Student: A phenylalanine on one of the target's strands lies between two loops of this nanobody, with helices making up much of the surrounding site. The target is a DUF2218 domain-containing protein from Alcanivoracaceae.

Target sequence: MATSNATIETIEGARYLRRLCKHWSHKFAVSFDDTHGEVPFSDEASLTLSATDTALHLQLTHVDADALPQLQQVVVDHLQRFAGDSVLAITWTPG

Starting nanobody: EVQLVESGGGVVQPGGSLRLSCVASRIKFNMLLMAWYRQTPGNQRDWLATIFGGGRTKYADSVKGRFTVSRDNAKNTVYLQMNSLRPEDTALYYCRDLIRLYWGQGTLVTVSS

The predicted pose of the binder on its target:
């Protein structure tokens, strides 16, 4: 089980959380409210999101540590799409 | 449960081309993160290429420029187009779902004179 975390400094955290969770609700059993979201990609991989006024916190988990960096890229690509021209600084650290 | 079935392997001359297919069995299957690997006897499976749900692709240096991964979401299928094949490309080729960690059964590619 491998875990990685990221904190994105943004005042748009709740908006990114809502858009991402709504986007993936069509495919996965997502649960979310205004400040927290859980995206269970599978029994083997999941994403949690937590939003504050100034940050969006991400926790990504995968049972296969070799697959985790590629799943990180999936999350980054989707968030960057919602951010449009704003460049999000996303750095993953081991949990 | 999901099953992945590779096809399209065979015997081809050096310099030739083959197109491999990987079909996922479930209609609701989301091909969010799919990859191709290959294995030669006595060795670990080597990563070759990844295709992401949004269309981004990545390749191992050994196949970059010769292999192209693509997808057809309507058919739940991922493809590997292999051009300019060399004898060292001889291997059992697998697709893998990197979200659910499923492997296919493999399809054999033999490149020989």
């Amino acid at each position: 089980m491998a875990t990685s975390n990221a904190t994105i400094e943004t005042i748009e955290g709740a908006r990114y959380l809502r858009r991402l969770c709504k986007h993936w609700s069509h495919k996965f059993a997502v649960s979310f409210d205004d400040t927290h979201g859980e995206v269970p990609f599978s029994d083997e991989a999941s994403l949690t999101l937590s939003a504050t006024d100034t940050a969006l916190h991400l926790q990504l988990t995968h049972v296969d540590a070799d697959a985790l960096p590629q799943l990180q890229q999936v999350v980054v690509d989707h968030l960057q799409r919602f951010a449009g021209d704003s460049v999000l600084a996303i750095t993953w650290t081991p949990g | 449960e999901v099953q992945l079935v590779e096809s399209g392997g065979g015997v081809v001359q050096p310099g030739g081309s083959l197109r491999l297919s990987c079909v996922a069995s479930r209609i609701k299957f989301n091909m969010l993160l799919m990859a191709w690997y290959r294995q030669t006897p006595g060795n670990q499976r080597d990563w070759l290429a990844t295709i992401f749900g949004g269309g981004r692709t990545k390749y191992a240096d050994s196949v970059k420029g010769r292999f192209t991964v693509s997808r057809d979401n309507a058919k739940n299928t991922v493809y590997l187009q292999m051009n300019s094949l060399r004898p060292e490309d001889t291997a059992l080729y697998y697709c893998r779902d990197l979200i659910r960690l499923y492997w296919g059964q493999g399809t054999l590619v033999t490149v020989s004179s």

Numbering runs sequentially along each chain, with no antibody scheme. How does the binder sit?

Tutor: The structures and verdicts here all come from computation, not from experiment. That phenylalanine is the target's Phe41, touched by the binder's Leu32 in CDR1 and Ile99 in CDR3. CDR2 lies against the helical stretch from target Gln70 to Arg81, while CDR3 also reaches target Ser42, His62 and Asp64.

Student: Is the Ile99→Val variant a stronger or weaker binder than the starting design?

Tutor: Much weaker, by prediction. The binder's Ile99 packs against target Phe41 and Leu71 and makes a backbone hydrogen bond to Ser42. Valine is only one carbon smaller, yet the variant has no reliable pose. I infer that this hydrophobic patch needs a close fit.

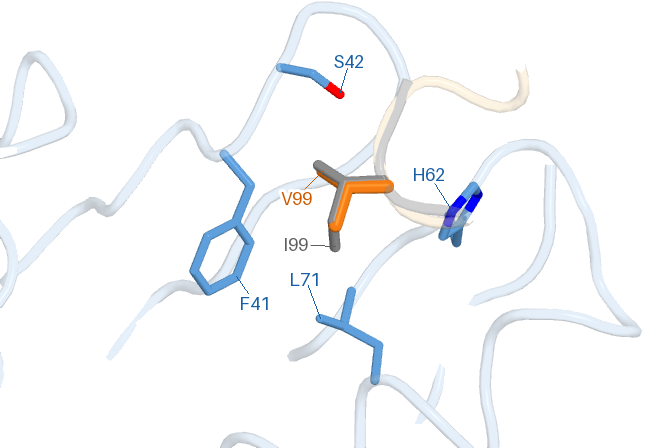
Ile99→Val laid onto the earlier design's pose, with the old side chain gray, the new one orange, and target Phe41, Ser42, His62 and Leu71 blue. Dashes in these pictures mark polar contacts in a single prediction; a bond that most other predictions lack is treated as absent in the text.

Student: What is the verdict on Thr50→Asn in CDR2: tighter, looser or the same?

Tutor: Far looser, as modelled. The binder's Thr50 both hydrogen-bonds to target Gln70 and rests against it. Asparagine can form hydrogen bonds too, but it lacks threonine's methyl group and holds its polar atoms farther out. That geometry may matter, though no dependable complex emerges to confirm it.

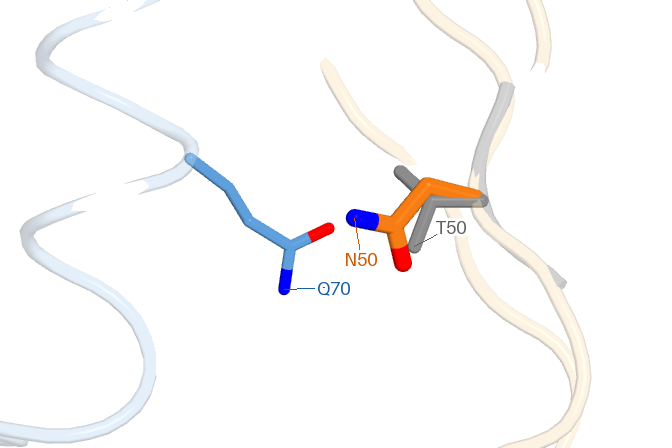
Thr50→Asn overlaid on the earlier design's pose, beside target Gln70.

Student: Does Arg96→Tyr in CDR3 improve recognition of the target?

Tutor: No, predicted recognition worsens sharply. The binder's Arg96 forms a salt bridge with Asp64 in a target loop. Tyrosine has no positive charge to offer, and the variant's placement becomes uncertain, which suggests that the charge pair helps anchor CDR3.

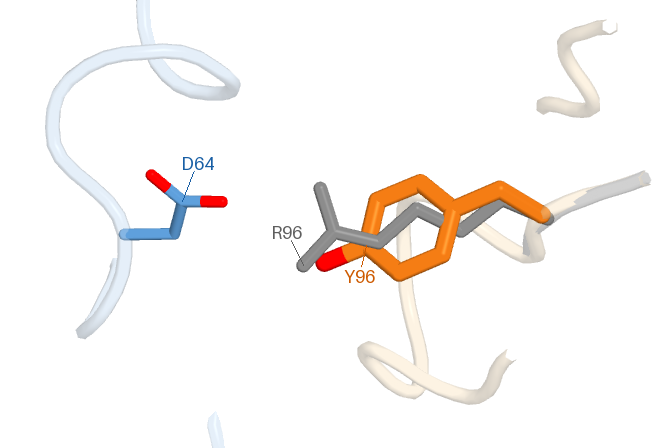
Arg96→Tyr superimposed on the earlier design's pose, with target Asp64.

Student: Is binding impaired by Gly54→Leu in CDR2?

Tutor: Not at all; it is predicted to be greatly enhanced. The binder's Gly54 only grazes target Arg81, whereas leucine packs against Asp77, His78 and Arg81. Those residues are polar, but their ring and carbon segments offer surface that a nonpolar side chain can cover. This probably outweighs the loss of contact between binder Phe52 and target Val74. The variant becomes the best design so far, and Leu54 is carried forward.

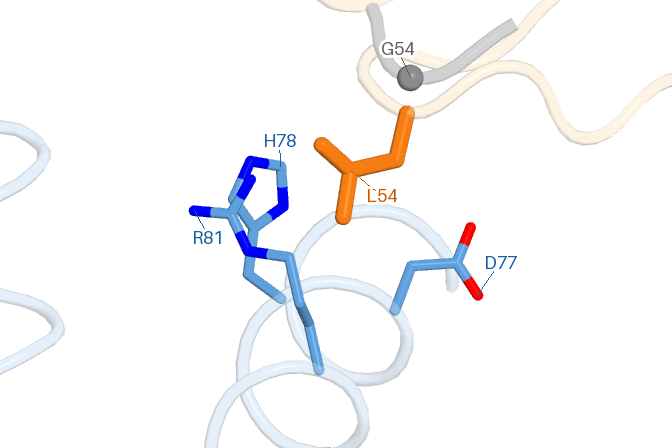
Gly54→Leu with target Asp77, His78 and Arg81.

Student: Is the nanobody a worse binder after Leu101→Glu than the best design so far?

Tutor: Yes, it is expected to bind far worse. Leu101, in the binder's CDR3, lies against target His62 and Asp64. With glutamate there is no trustworthy pose. A likely reason is that it trades nonpolar packing for a negative charge next to the already acidic Asp64.

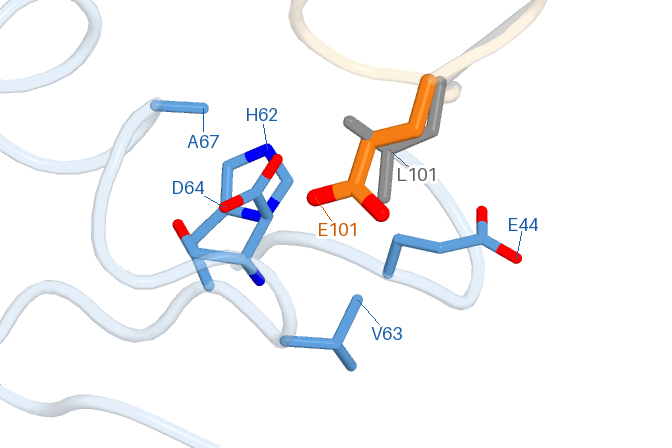
Leu101→Glu placed on the earlier design's pose, near target Glu44, His62, Val63, Asp64 and Ala67.

Student: If we make Arg56→His in CDR2, does binding suffer?

Tutor: Yes, predicted binding suffers. The binder's Arg56 packs on target Gln73 and Asp77 and forms a salt bridge with Asp77. Histidine keeps the Gln73 contact but offers Asp77 only a hydrogen bond. Being shorter and mostly uncharged, it seems an incomplete substitute.

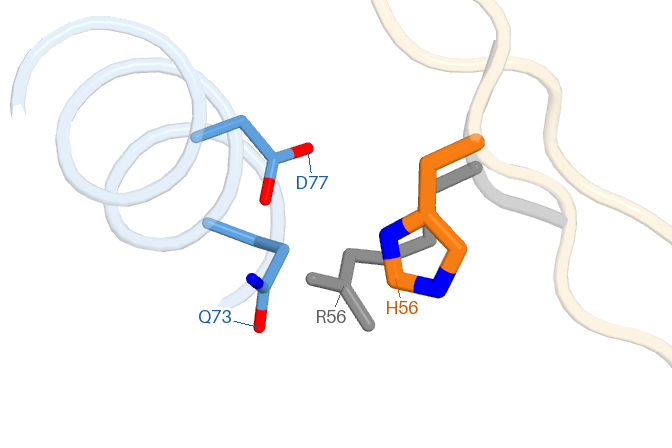
Arg56→His with target Gln73 and Asp77.

Student: Is Leu101→Tyr stronger or weaker than the best design so far?

Tutor: Much weaker in the predictions. Tyrosine still touches target Asp64 but gives up leucine's contact with His62. Since a neutral ring fares badly as well as glutamate, charge is unlikely to be the whole story at binder position 101. Leucine's compact, branched shape appears to suit the spot.

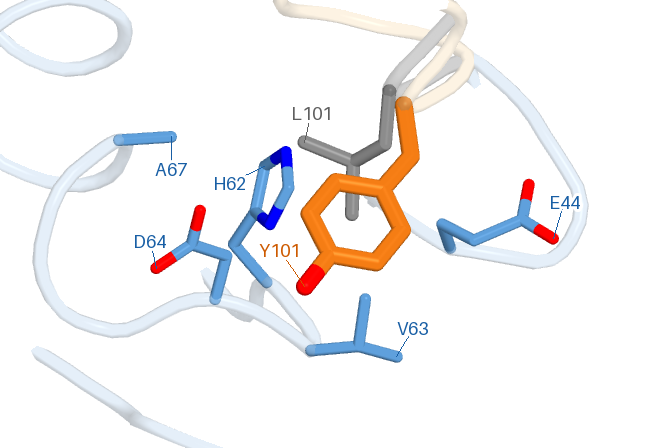
Leu101→Tyr with target Glu44, His62, Val63, Asp64 and Ala67.

Student: And Arg56→Lys: tighter, looser or the same?

Tutor: Far looser, as computed. Lysine retains the salt bridge and packing with target Asp77 but loses Gln73, while binder Ile99 picks up target Leu71, a contact absent from the best design so far. Positive charge alone is evidently not enough. Arginine's broad, flat guanidinium group may be what lets it serve Gln73 and Asp77 together, where histidine and lysine each do part of the job.

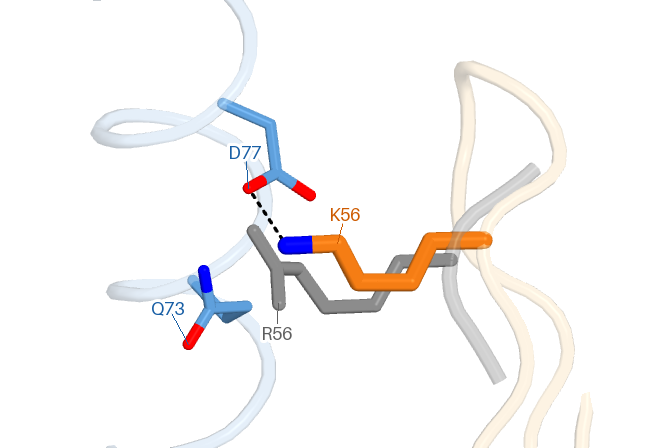
Arg56→Lys with target Gln73 and Asp77.

Student: Does Phe52→Gly in CDR2 improve recognition?

Tutor: No, modelled recognition worsens. The ring of binder Phe52 covers target Gln70 and Gln73, whereas glycine just brushes Val74. Elsewhere, binder Leu32 gains contact with target Trp24, and Ile99 with target Leu71. These gains apparently cannot make up for uncovering the helix.

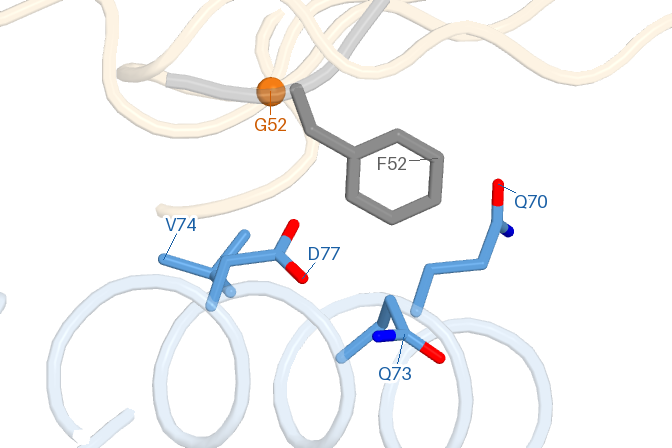
Phe52→Gly with target Gln70, Gln73, Val74 and Asp77.

Student: Is binding impaired by Ile99→Pro?

Tutor: Yes, severely, according to the prediction. Proline keeps the backbone hydrogen bond to target Ser42 and adds one to His62, but the packing on Phe41 disappears. Binder Leu101 also comes away from target His62 and Asp64. As with valine, the side chain probably fits the patch poorly, and proline's rigid ring may reshape CDR3 too.

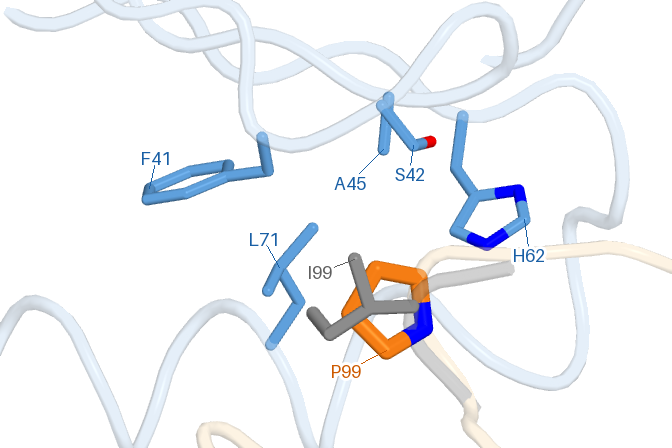
Ile99→Pro with target Phe41, Ser42, Ala45, His62 and Leu71.

Student: Does Asn30→Asp in CDR1 leave us with a worse binder?

Tutor: No, it is predicted to bind better. In the best design so far, binder Asn30 packs on target Phe28, and aspartate does the same, so the contacts don't explain the gain. The new negative charge may be attracted to nearby target Lys27, which Asn30 touches in the starting design, but no salt bridge appears. This is now the best design so far, carrying both Asp30 and Leu54.

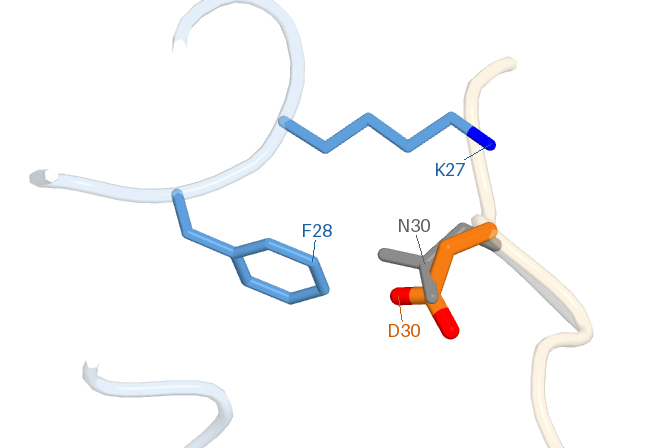
Asn30→Asp with target Lys27 and Phe28.

Student: Would binding suffer with Ile99→His?

Tutor: Yes, it is expected to suffer badly. The binder's isoleucine packs on target Phe41 and bonds through its backbone to Ser42; with histidine, the nanobody cannot be placed with confidence. A flat, polar ring seems to match this hydrophobic patch no better than the smaller valine and proline do.

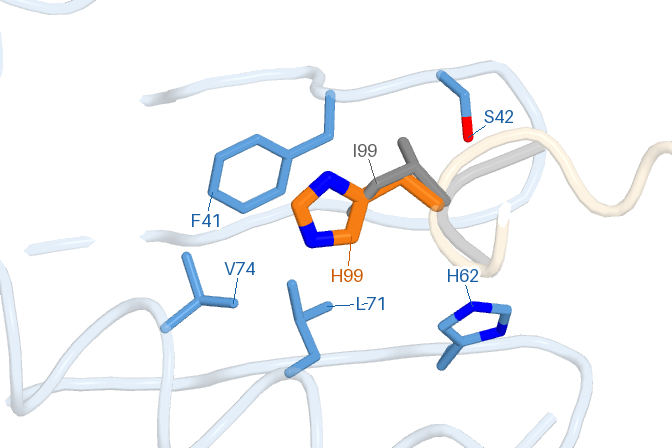
Ile99→His laid onto the earlier design's pose, with target Phe41, Ser42, His62, Leu71 and Val74.

Student: Is the Leu98→Pro variant, in CDR3, stronger or weaker?

Tutor: Weaker, by prediction. Binder position 98 keeps its backbone hydrogen bond to target His62, and the changes fall elsewhere. The binder's Arg96 loses its salt bridge to target Asp64, Thr50 its packing on Gln70, and Leu33 its contact with Leu71. In return, binder Phe52 reaches target Val74, and Ile99 gains Leu71 and a backbone bond to His62. Proline may shift how the nanobody sits, giving up more useful contacts than it gains.

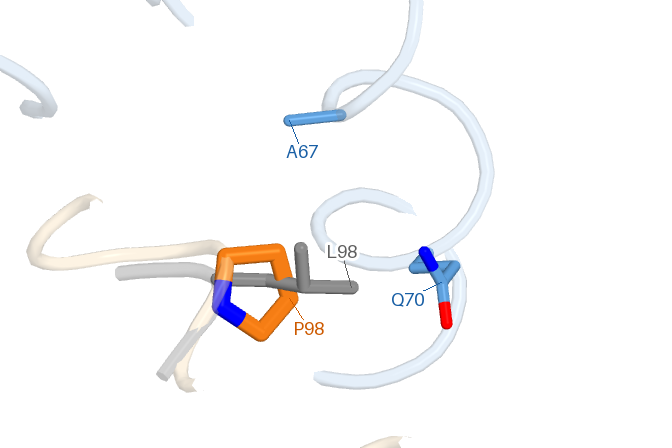
Leu98→Pro with target Ala67 and Gln70.

Student: What about Ile99→Pro with Asp30 in place: tighter, looser or the same?

Tutor: Far looser again, as modelled. The backbone bond to target Ser42 survives, but Phe41 is left without its partner at position 99. Binder Leu101 slips from target His62 and Asp64 to Val63, and Leu98 meets target Gln70. The recurring losses suggest that backbone bonding cannot stand in for the side-chain packing of CDR3.

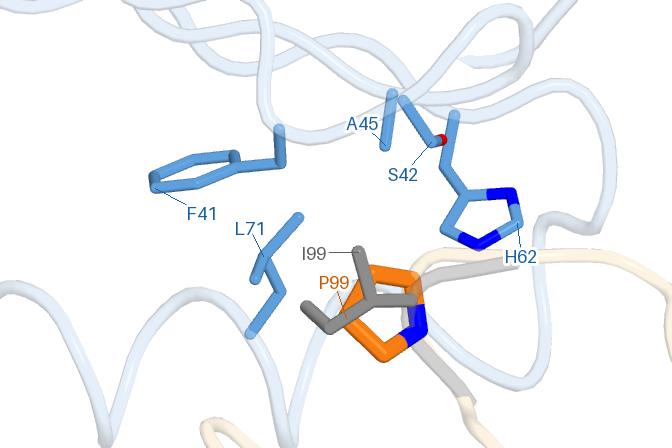
Ile99→Pro in the Asp30 design, with target Phe41, Ser42, Ala45, His62 and Leu71.

Student: Does Gly53→Asp in CDR2 improve recognition?

Tutor: No, predicted recognition is about unchanged. The binder's Gly53 has no consistent contact, while aspartate hydrogen-bonds to target His78 and packs against it. Binder Phe52 also gains target Val74 and Ile99 gains Leu71, but Leu32 loses Phe28 and Leu33 loses Val74. The gains and losses may cancel, so a new hydrogen bond need not be a net benefit. Glycine stays.

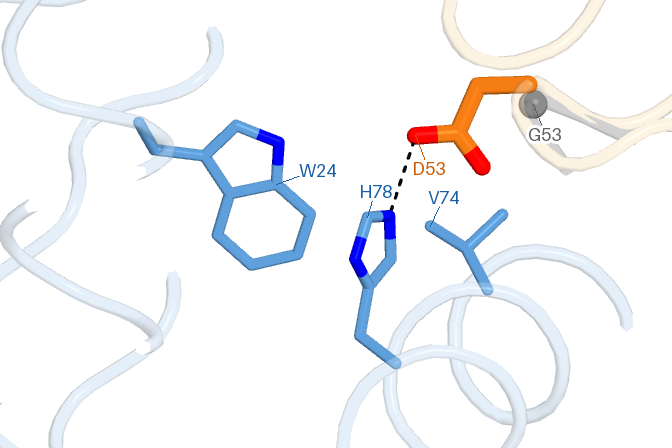
Gly53→Asp with target Trp24, Val74 and His78.

Student: Is binding impaired by Phe52→Gly in the Asp30 design?

Tutor: Yes, the predictions show it impaired here too. Packing on target Gln70 and Gln73 gives way to a glancing touch on Val74. Binder Arg56 adds packing on target Asp77 and Ile99 on Leu71, while Leu33 loses Val74. The surrounding adjustments differ between the two backgrounds, which points to the missing ring as the common cause.

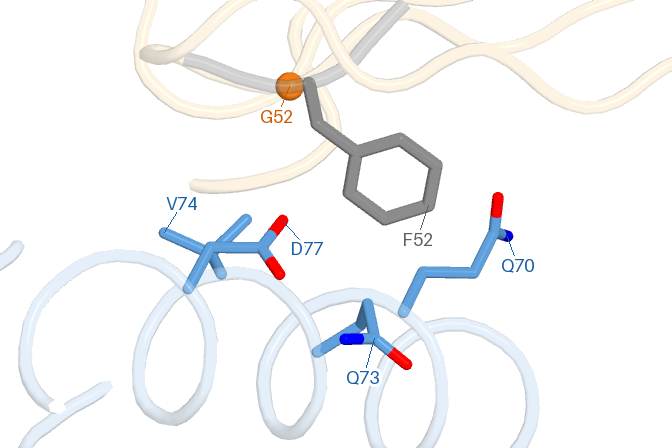
Phe52→Gly in the Asp30 design, with target Gln70, Gln73, Val74 and Asp77.

Student: Which design comes out best overall?

Tutor: The one with Gly54→Leu and Asn30→Asp. It is predicted to bind far better than the starting nanobody, and its modelled interface is confident.

Final sequence: EVQLVESGGGVVQPGGSLRLSCVASRIKFDMLLMAWYRQTPGNQRDWLATIFGLGRTKYADSVKGRFTVSRDNAKNTVYLQMNSLRPEDTALYYCRDLIRLYWGQGTLVTVSS

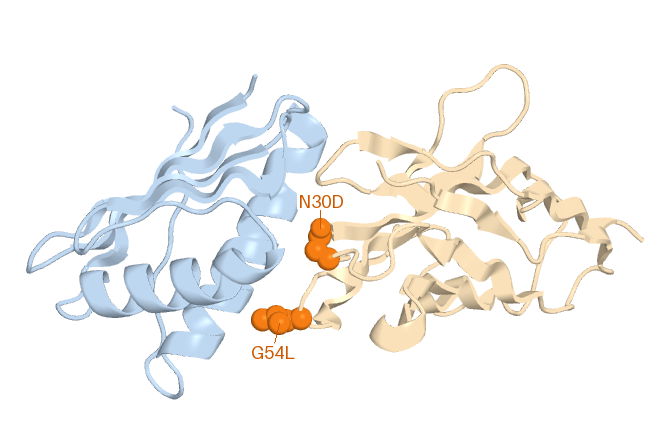
The whole final complex, with the target pale blue, the binder pale orange, and the side chains that differ from the start as orange spheres.

Student: So what does this target want from a binder?

Tutor: The predictions favor closely fitted nonpolar side chains supported by specific polar pairs. In the binder's CDR3, that means isoleucine at 99 against target Phe41, leucine at 101 against His62 and Asp64, and arginine at 96 paired with Asp64, alongside backbone bonds to Ser42 and His62.

Along the target's helix, they favor the binder's small, hydroxyl-bearing Thr50 at Gln70, the ring of Phe52 over Gln70 and Gln73, and Arg56 spanning Gln73 and Asp77. The largest predicted gain comes from binder Leu54 covering target Asp77, His78 and Arg81. In CDR1, aspartate is preferred to asparagine at 30, and Leu32 and Leu33 supply hydrophobic contacts, though neither is varied here.

The predictions argue against proline at binder positions 98 and 99, valine or histidine at 99, glutamate or tyrosine at 101, stripping the ring from 52, and giving up either arginine. Even conservative mutations such as Ile99→Val, Thr50→Asn and Arg56→Lys are costly in the models, so shape appears to matter here as much as chemical class.